# Changing a minibinder against a predicted bacterial peroxiredoxin

Target, a predicted bacterial peroxiredoxin: MARILVHITTAPSDTTKAALAFLVAKTIMAEGHQLALFVAGDGVHLLTDKVAQATEGLGTGKLSEHLAAIDAGDAELYFSGLSAKARNIATEDIVLRKAQPAMPAKLVQLTVECDRVLCY

Starting minibinder: HLSDSEFESKVREVKEKLEEMKRYAEAGDKERVREVKREIRELLKEMAKRVSKSQRFEFLDVVMDYFVALVEYGYAEFDEAFYEWIMRQLEKNQ

Computed backbone of the complex, before any changes:
């Protein structure tokens, strides 16, 4: 068992990478590891319903299905409050119900504390 | 808990003070920026103790307005400890 940070900034226009990032996050949980997820930058769009429903990667599946699986578990879920606010995304628009808005210091803390970091 | 009308009134007050802080920041009046920052902080502190579950998302939106303003003005003290305290109060009010 490891605690693994997945940091996602992928823009919605890169549908395969966006879906892959969350497929990897889901797989971390399925392998019995502790997932910490931090979505920032343009990646916060991926957490809105319209974008999540529209995003399917070639060989990396449907984003909406990956997100539902992640939200059903007990992962540590964060999104950048600053990134979301800059994009007029309200916290109530975030489809991960367990996700909390967080500041840059949380990302730094997770980076120091987690065993491994994956960036998408 | 705050009633919906009390909550809405406090949200408007915070937003008005955020506009005031912006005007002082644009004028280069650092002392006034710090004074208004303290006023907003006290309002958000009072609200965090009393917001209901149904008010949580709108409250977080106003909190984010405040922290975005702190980042944009560059010379206001960044309030990381206060953000963490707010999030803990919201957990308690569940």
């Amino acid at each position: 068992m490891a605690r693994i940070l997945v940091h996602i900034t992928t823009a919605p226009s890169d549908t395969t990478k966006a879906a892959l990032a969350f497929l990897v996050a889901k797989t971390i949980m399925a392998e019995g590891h502790q997932l910490a997820l931090f979505v920032a930058g343009d990646g916060v769009h991926l957490l809105t319903d319209k974008v999540a429903q529209a995003t399917e990667g070639l060989g990396t599946g449907k984003l909406s299905e990956h997100l539902a699986a992640i939200d059903a578990g007990d992962a540590e879920l964060y999104f950048s409050g600053l990134s979301a606010k800059a994009r007029n995304i309200a916290t109530e628009d975030i489809v991960l119900r367990k996700a909390q808005p967080a500041m840059p210091a949380k990302l730094v803390q997770l980076t120091v504390e987690c065993d491994r970091v994956l960036c998408y | 808990h705050l009633s919906d009308s009390e909550f809405e009134s406090k949200v408007r007050e915070v937003k008005e003070k955020l506009e005031e802080m912006k005007r002082y920041a644009e004028a280069g009046d650092k002392e006034r920026v710090r004074e208004v920052k303290r006023e907003i902080r006290e309002l958000l502190k009072e609200m965090a103790k009393r917001v209901s579950k149904s008010q949580r998302f709108e409250f977080l939106d106003v909190v984010m307005d405040y922290f975005v303003a702190l980042v944009e003005y560059g010379y206001a003290e960044f309030d990381e400890a206060f953000y963490e305290w707010i999030m803990r109060q919201l957990e308690k009010n569940q």

All structures and binding changes described here were computed, and none was measured in the lab.

## 1. M87Y

Swapped into the starting design, M87Y impaired predicted binding. The binder's M87, on helix 4, had only grazed the target's Q100 and P101. With the bulkier, stiffer tyrosine, no reliable bound structure emerged.

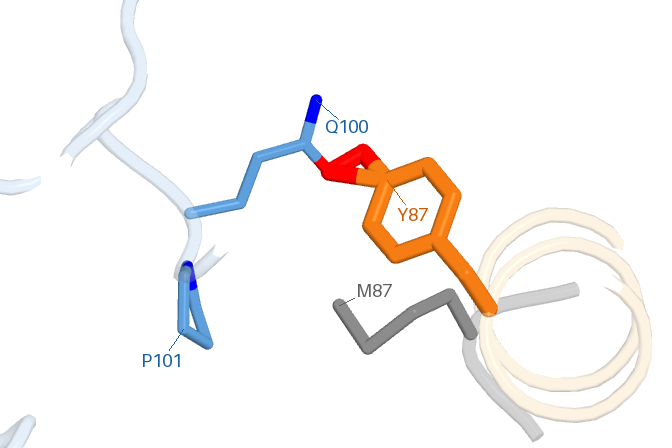
M87Y near target Q100 and P101, with the old side chain gray, the new one orange and target residues blue. Dashes in these pictures mark polar contacts in a single prediction; some don't hold up in repeat predictions, and the text doesn't count them.

## 2. L60M, F67N, E80P

For L60M, F67N and E80P together, the prediction was worse. On helix 3, L60 had rested against target P101 and F67 against M103, while E80 on helix 4 met A105. The binder could no longer be placed confidently. Proline can disrupt a helix, but no replacement could be singled out.

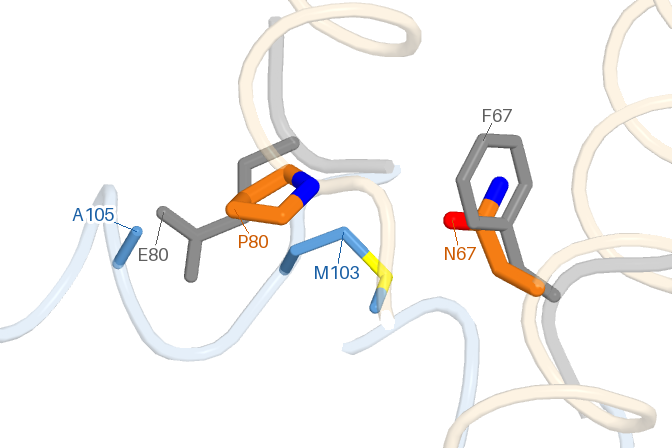
E80P and F67N beside target M103 and A105.

## 3. F67L, E80F

This design examined F67L with E80F, and modelled binding was diminished. Both new side chains were hydrophobic, yet no dependable arrangement succeeded the old contacts with target M103 and A105.

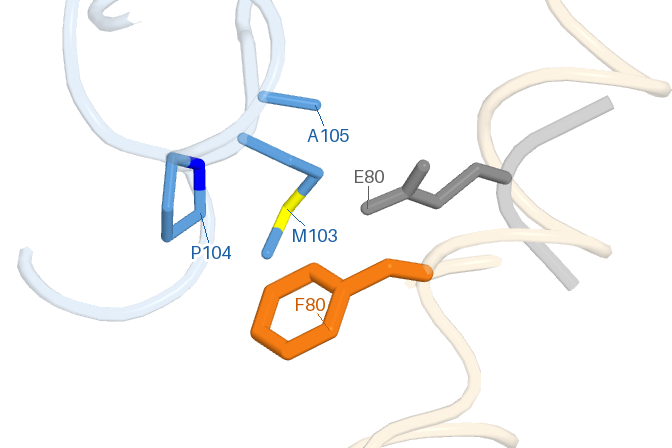
E80F beside target M103, P104 and A105.

## 4. D65T

Introducing D65T weakened predicted binding. D65, on helix 3, had formed a salt bridge with target K85. Neutral threonine cannot supply that charge pairing, which may explain why the binding mode became uncertain.

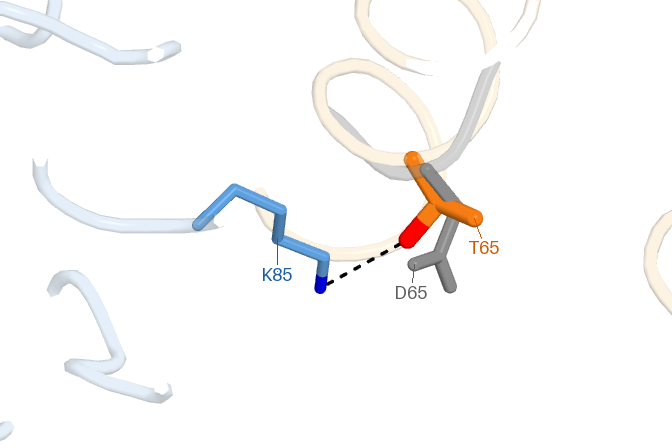
D65T beside target K85.

## 5. D61Y, E91A

The computed verdict on D61Y with E91A was worse. D61, on helix 3, had also paired with target K85, whereas the binder's E91 had no stable contact. Placement became unreliable, perhaps through losing the acid at 61, though that replacement was not tested alone.

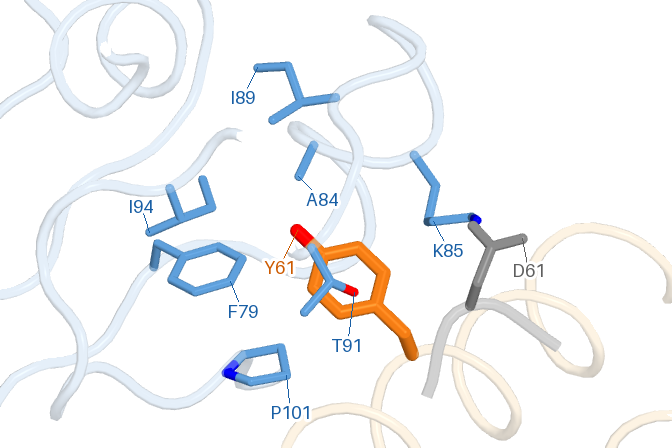
D61Y among target residues including A84, K85, I89 and T91.

## 6. D65E, F67W

D65E and F67W were examined together, and expected binding fell. They preserved the charge facing target K85 and the aromatic character facing M103, but enlarged both side chains. Similar chemistry was not enough to retain a credible complex.

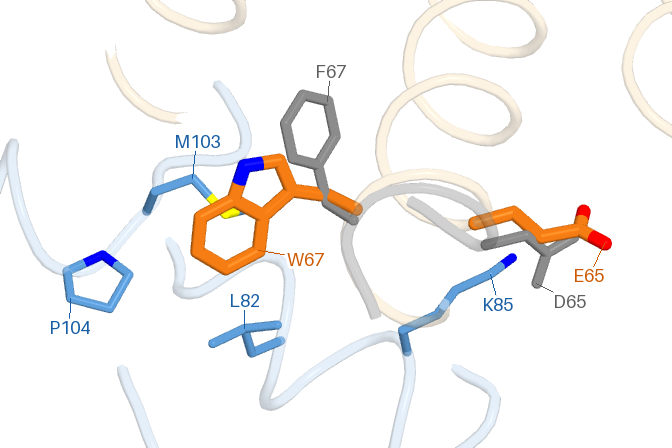
F67W and D65E near target L82, K85, M103 and P104.

## 7. F78Y

Substituting F78Y left predicted binding about the same. On helix 4, tyrosine kept phenylalanine's contact with target M103 and also reached L82 and P104. The binder's Y83 gained packing against P101, but D61 lost its salt bridge to K85, possibly offsetting the gains. The starting design remained the current lead.

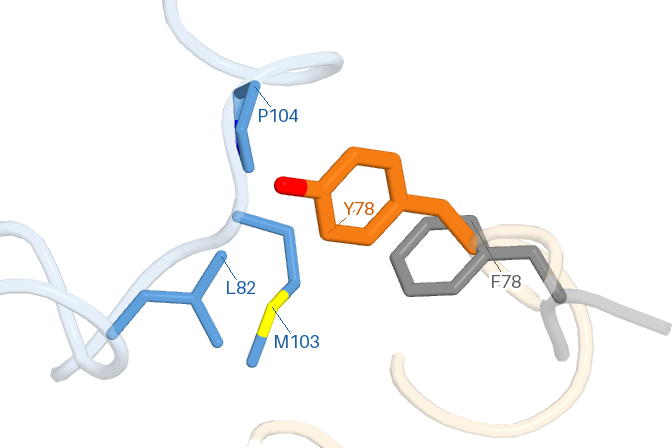
F78Y beside target L82, M103 and P104.

## 8. F57K, D61F, M87F

The combination of F57K, D61F and M87F was predicted to be worse. It replaced the helix 3 ring lying against target T91 and E92, removed an acid paired with K85, and added bulk near Q100. No trustworthy complex remained to show which mattered.

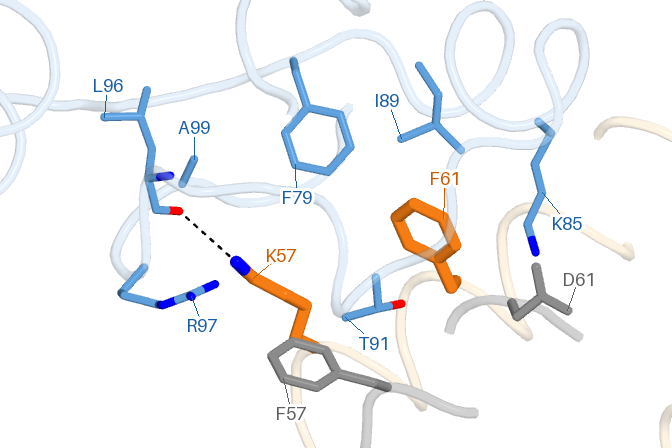
D61F and F57K near target residues including K85, T91 and R97.

## 9. Y83L

With Y83L, modelled binding was enhanced. On helix 4, tyrosine had touched target M103 and hydrogen-bonded to the P101 backbone. Leucine lay against A102 instead, suggesting that this strand suited a nonpolar partner.

The binder's D61 exchanged its K85 salt bridge for a backbone hydrogen bond with that residue, packing against A90 and a hydrogen bond to the T91 backbone. The binder's M64 lost contact with M103. This design became the current lead.

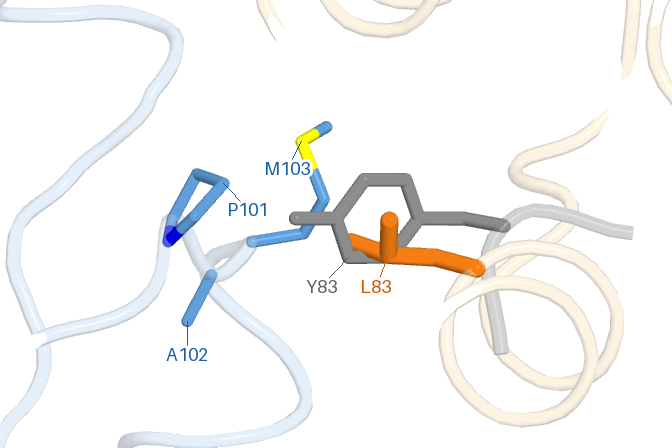
Y83L beside target P101, A102 and M103.

## 10. F57E

Placed in the current lead, F57E impaired predicted binding. Glutamate still lay against target T91 and E92 and gained a salt bridge to R97. However, its negative charge sat close to that of E92, and repulsion may have outweighed the new pairing.

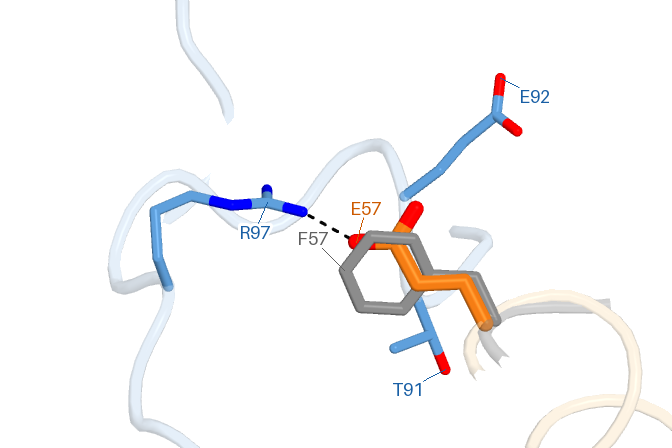
F57E beside target T91, E92 and R97.

## 11. L83Q

For L83Q, the computed result was worse. Glutamine gave up leucine's contact with target A102 and hydrogen-bonded to the P101 backbone, as tyrosine had. Nonpolar packing appeared more valuable here than that bond.

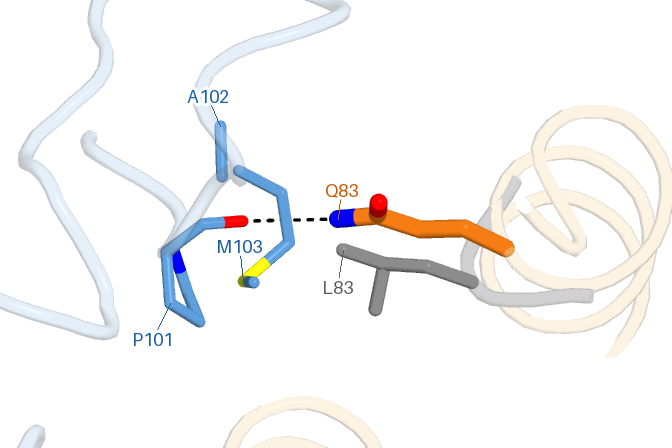
L83Q beside target P101, A102 and M103.

## 12. D61I

Here D61I was examined, and predicted binding dropped sharply. Aspartate had been hydrogen-bonding with target K85 and with both the backbone and side chain of T91. Isoleucine's side chain cannot form hydrogen bonds, a likely reason no convincing complex was found.

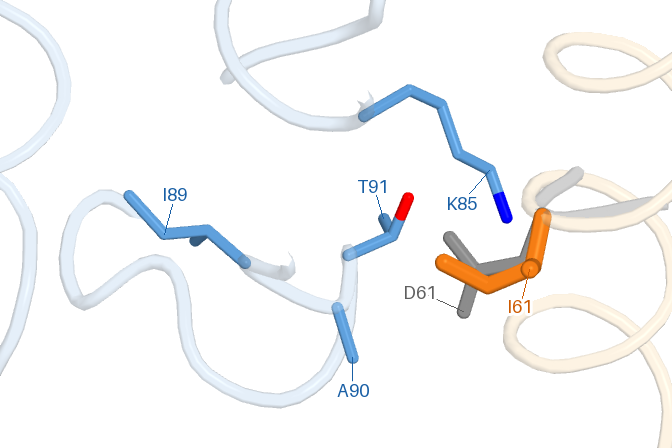
D61I, overlaid on the earlier design's pose, near target K85, I89, A90 and T91.

## 13. F57N, D79A

Swapped in together, F57N and D79A greatly boosted predicted binding. Asparagine kept the contacts with target T91 and E92, offering a small polar group without glutamate's charge. On helix 4, D79 had made no lasting contact, and alanine only brushed target M103, while the neighboring E80 gained packing there. Credit could not be divided, and both replacements entered the current lead.

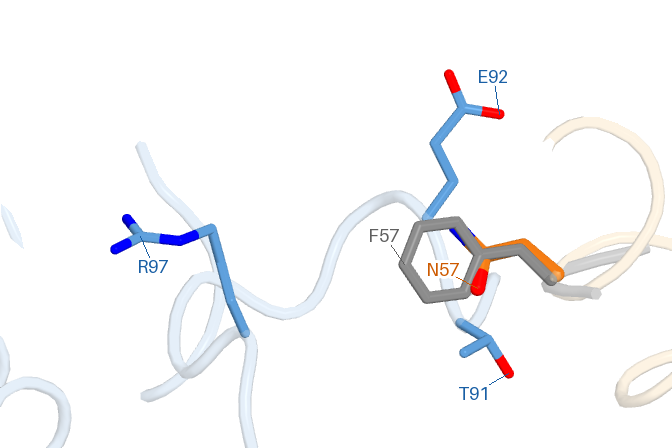
F57N beside target T91, E92 and R97.

## 14. L60I

The prediction for L60I was better. Isoleucine retained leucine's contact with target P101 and also reached T91, perhaps because its branching fitted the space between them. The binder's M87 gained packing against P101, while D61 lost it against A90. The replacement was carried forward.

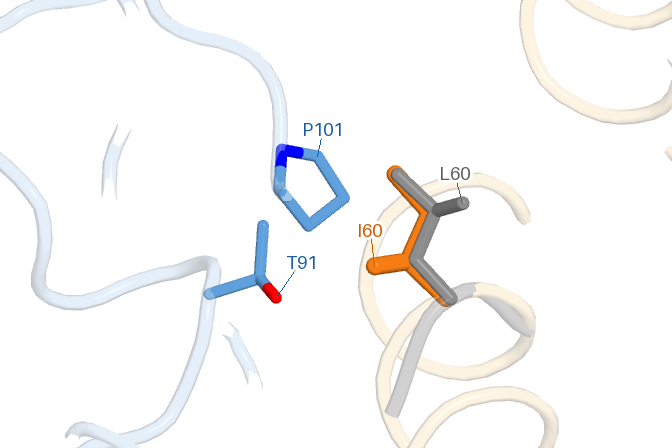
L60I beside target T91 and P101.

## 15. I60L, F67A, L83F

This design examined I60L, F67A and L83F, and modelled binding improved. Restoring leucine at 60 gave up target T91 but kept P101, and alanine at 67 still touched M103. Phenylalanine at 83 extended leucine's contacts with P101 and A102 to M103, plausibly helped by a broad ring without tyrosine's hydroxyl.

Elsewhere, the binder's R56 hydrogen-bonded to Q100, M64 regained M103, and E80 moved its backbone-directed hydrogen bond from M103 to A105. Packing of N57 against E92 and of V71 against L82 was lost. The replacements entered the current lead as a set, their separate effects unknown.

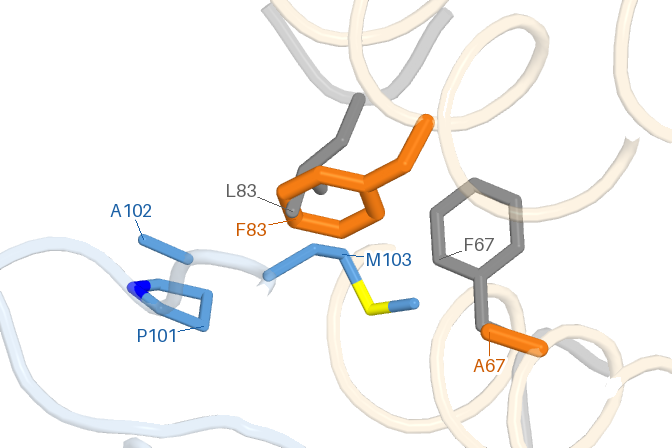
L83F and F67A beside target P101, A102 and M103.

## 16. V14A, D61N, A81R

Introducing V14A, D61N and A81R severely impaired predicted binding. Binder positions 14 (helix 1) and 81 (helix 4) had no persistent target contact before or after. N61 kept aspartate's contacts and added a hydrogen bond to target E92, while N57 lost its own bond there. M64 gained packing against L82 and P101. These contacts did not explain so large a decline.

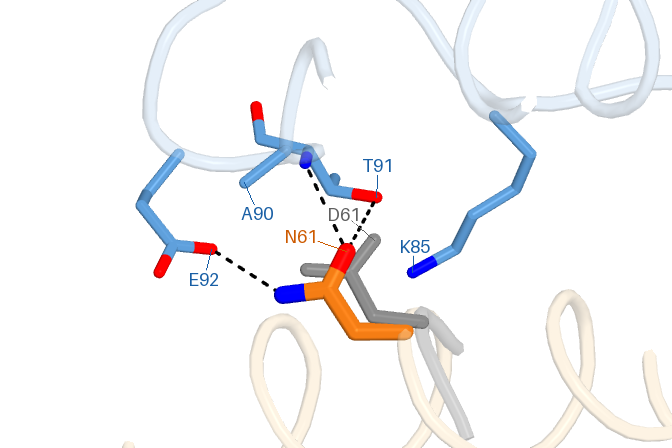
D61N beside target K85, A90, T91 and E92.

## 17. E80R

The computed verdict on E80R was worse. Glutamate had lain along target M103, P104 and A105, hydrogen-bonding to the A105 backbone. Arginine kept only the packing against A105, probably in part because its side chain cannot accept a hydrogen bond from a backbone NH.

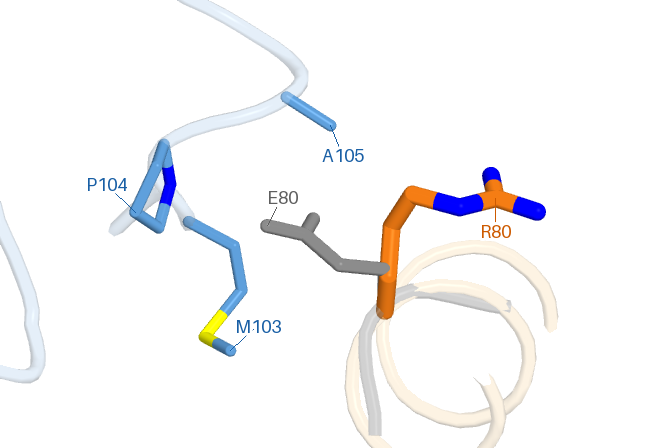
E80R beside target M103, P104 and A105.

## 18. A79P, E80I, M87Y

With A79P, E80I and M87Y, expected binding was greatly diminished, and placement became uncertain. The design put proline into helix 4 near target M103, removed the side chain bonded to A105, and repeated the earlier tyrosine near Q100. Any of these could have contributed.

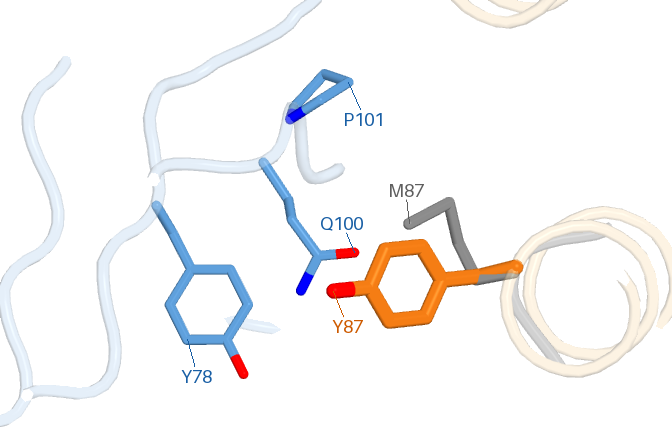
M87Y, overlaid on the earlier design's pose, near target Y78, Q100 and P101.

## 19. N57R, Y73F, F83Q

Swapped into the current lead, N57R, Y73F and F83Q weakened predicted binding. Arginine traded the hydrogen bond to target E92 for bonds to the backbones of T91, I94, R97 and A99, but approached the like-charged R97. Glutamine at 83 bonded to the P101 backbone and kept M103, losing the ring's packing on P101 and A102. Position 73, on helix 3, made no steady contact either way.

The binder's D61 regained its K85 salt bridge and packed against T91, and M64 reached P101. Repulsion and lost nonpolar packing may have outweighed these additions.

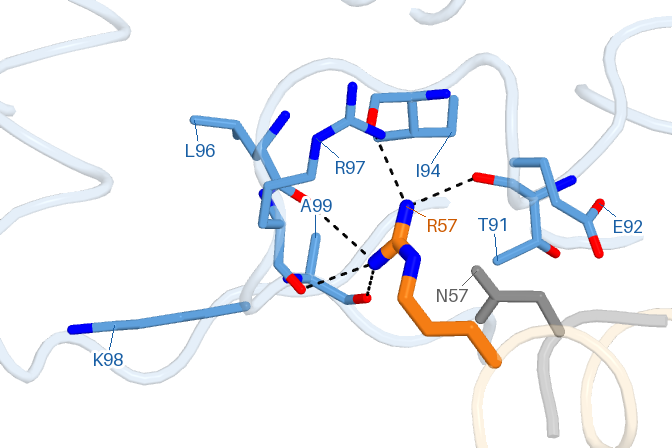
N57R near target residues including T91, E92, I94, R97 and A99.

## What the predictions favor

Design 15 was the best overall, with a confidently modelled interface and far better predicted binding than the start. Its net replacements were F57N, F67A, D79A and Y83F.

Final sequence: HLSDSEFESKVREVKEKLEEMKRYAEAGDKERVREVKREIRELLKEMAKRVSKSQRNEFLDVVMDYAVALVEYGYAEFAEAFFEWIMRQLEKNQ

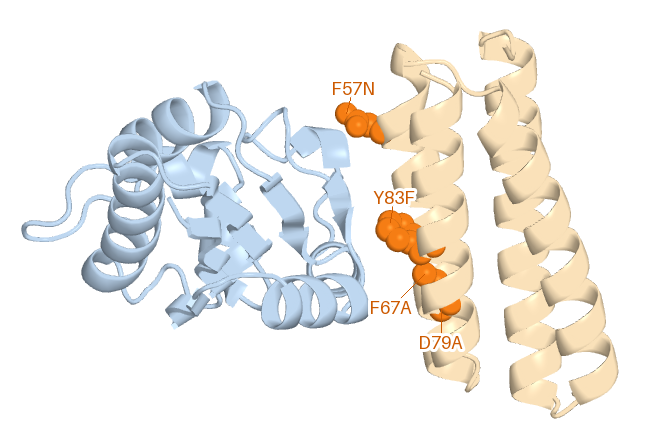
The whole final complex, with the target pale blue, the binder pale orange and side chains that differ from the start as orange spheres.

The predictions favor nonpolar cover for the target's P101 to M103 stretch: leucine or isoleucine at binder position 60, and leucine or phenylalanine at 83. M64 and V68 lay against target K85, with M64 also reaching G81 and M103, though neither was varied. Alanine sufficed at 67 in the best combination.

Around that patch, the predictions favor aspartate at 61 for hydrogen bonds with target K85 and T91, aspartate at 65 for the K85 salt bridge, and glutamate at 80 for the A105 backbone. Neutral asparagine at 57, introduced alongside A79, suited the surface by E92 and R97, while R56 and M87 met Q100.

They argue against hydrophobic residues at 61, threonine at 65, arginine at 80, glutamine at 83 and aromatic rings at 87. Charge at 57 also fared poorly, although only glutamate was tested alone. Additional hydrogen bonds did not reliably improve predicted binding when they came with like-charge neighbors or displaced nonpolar packing.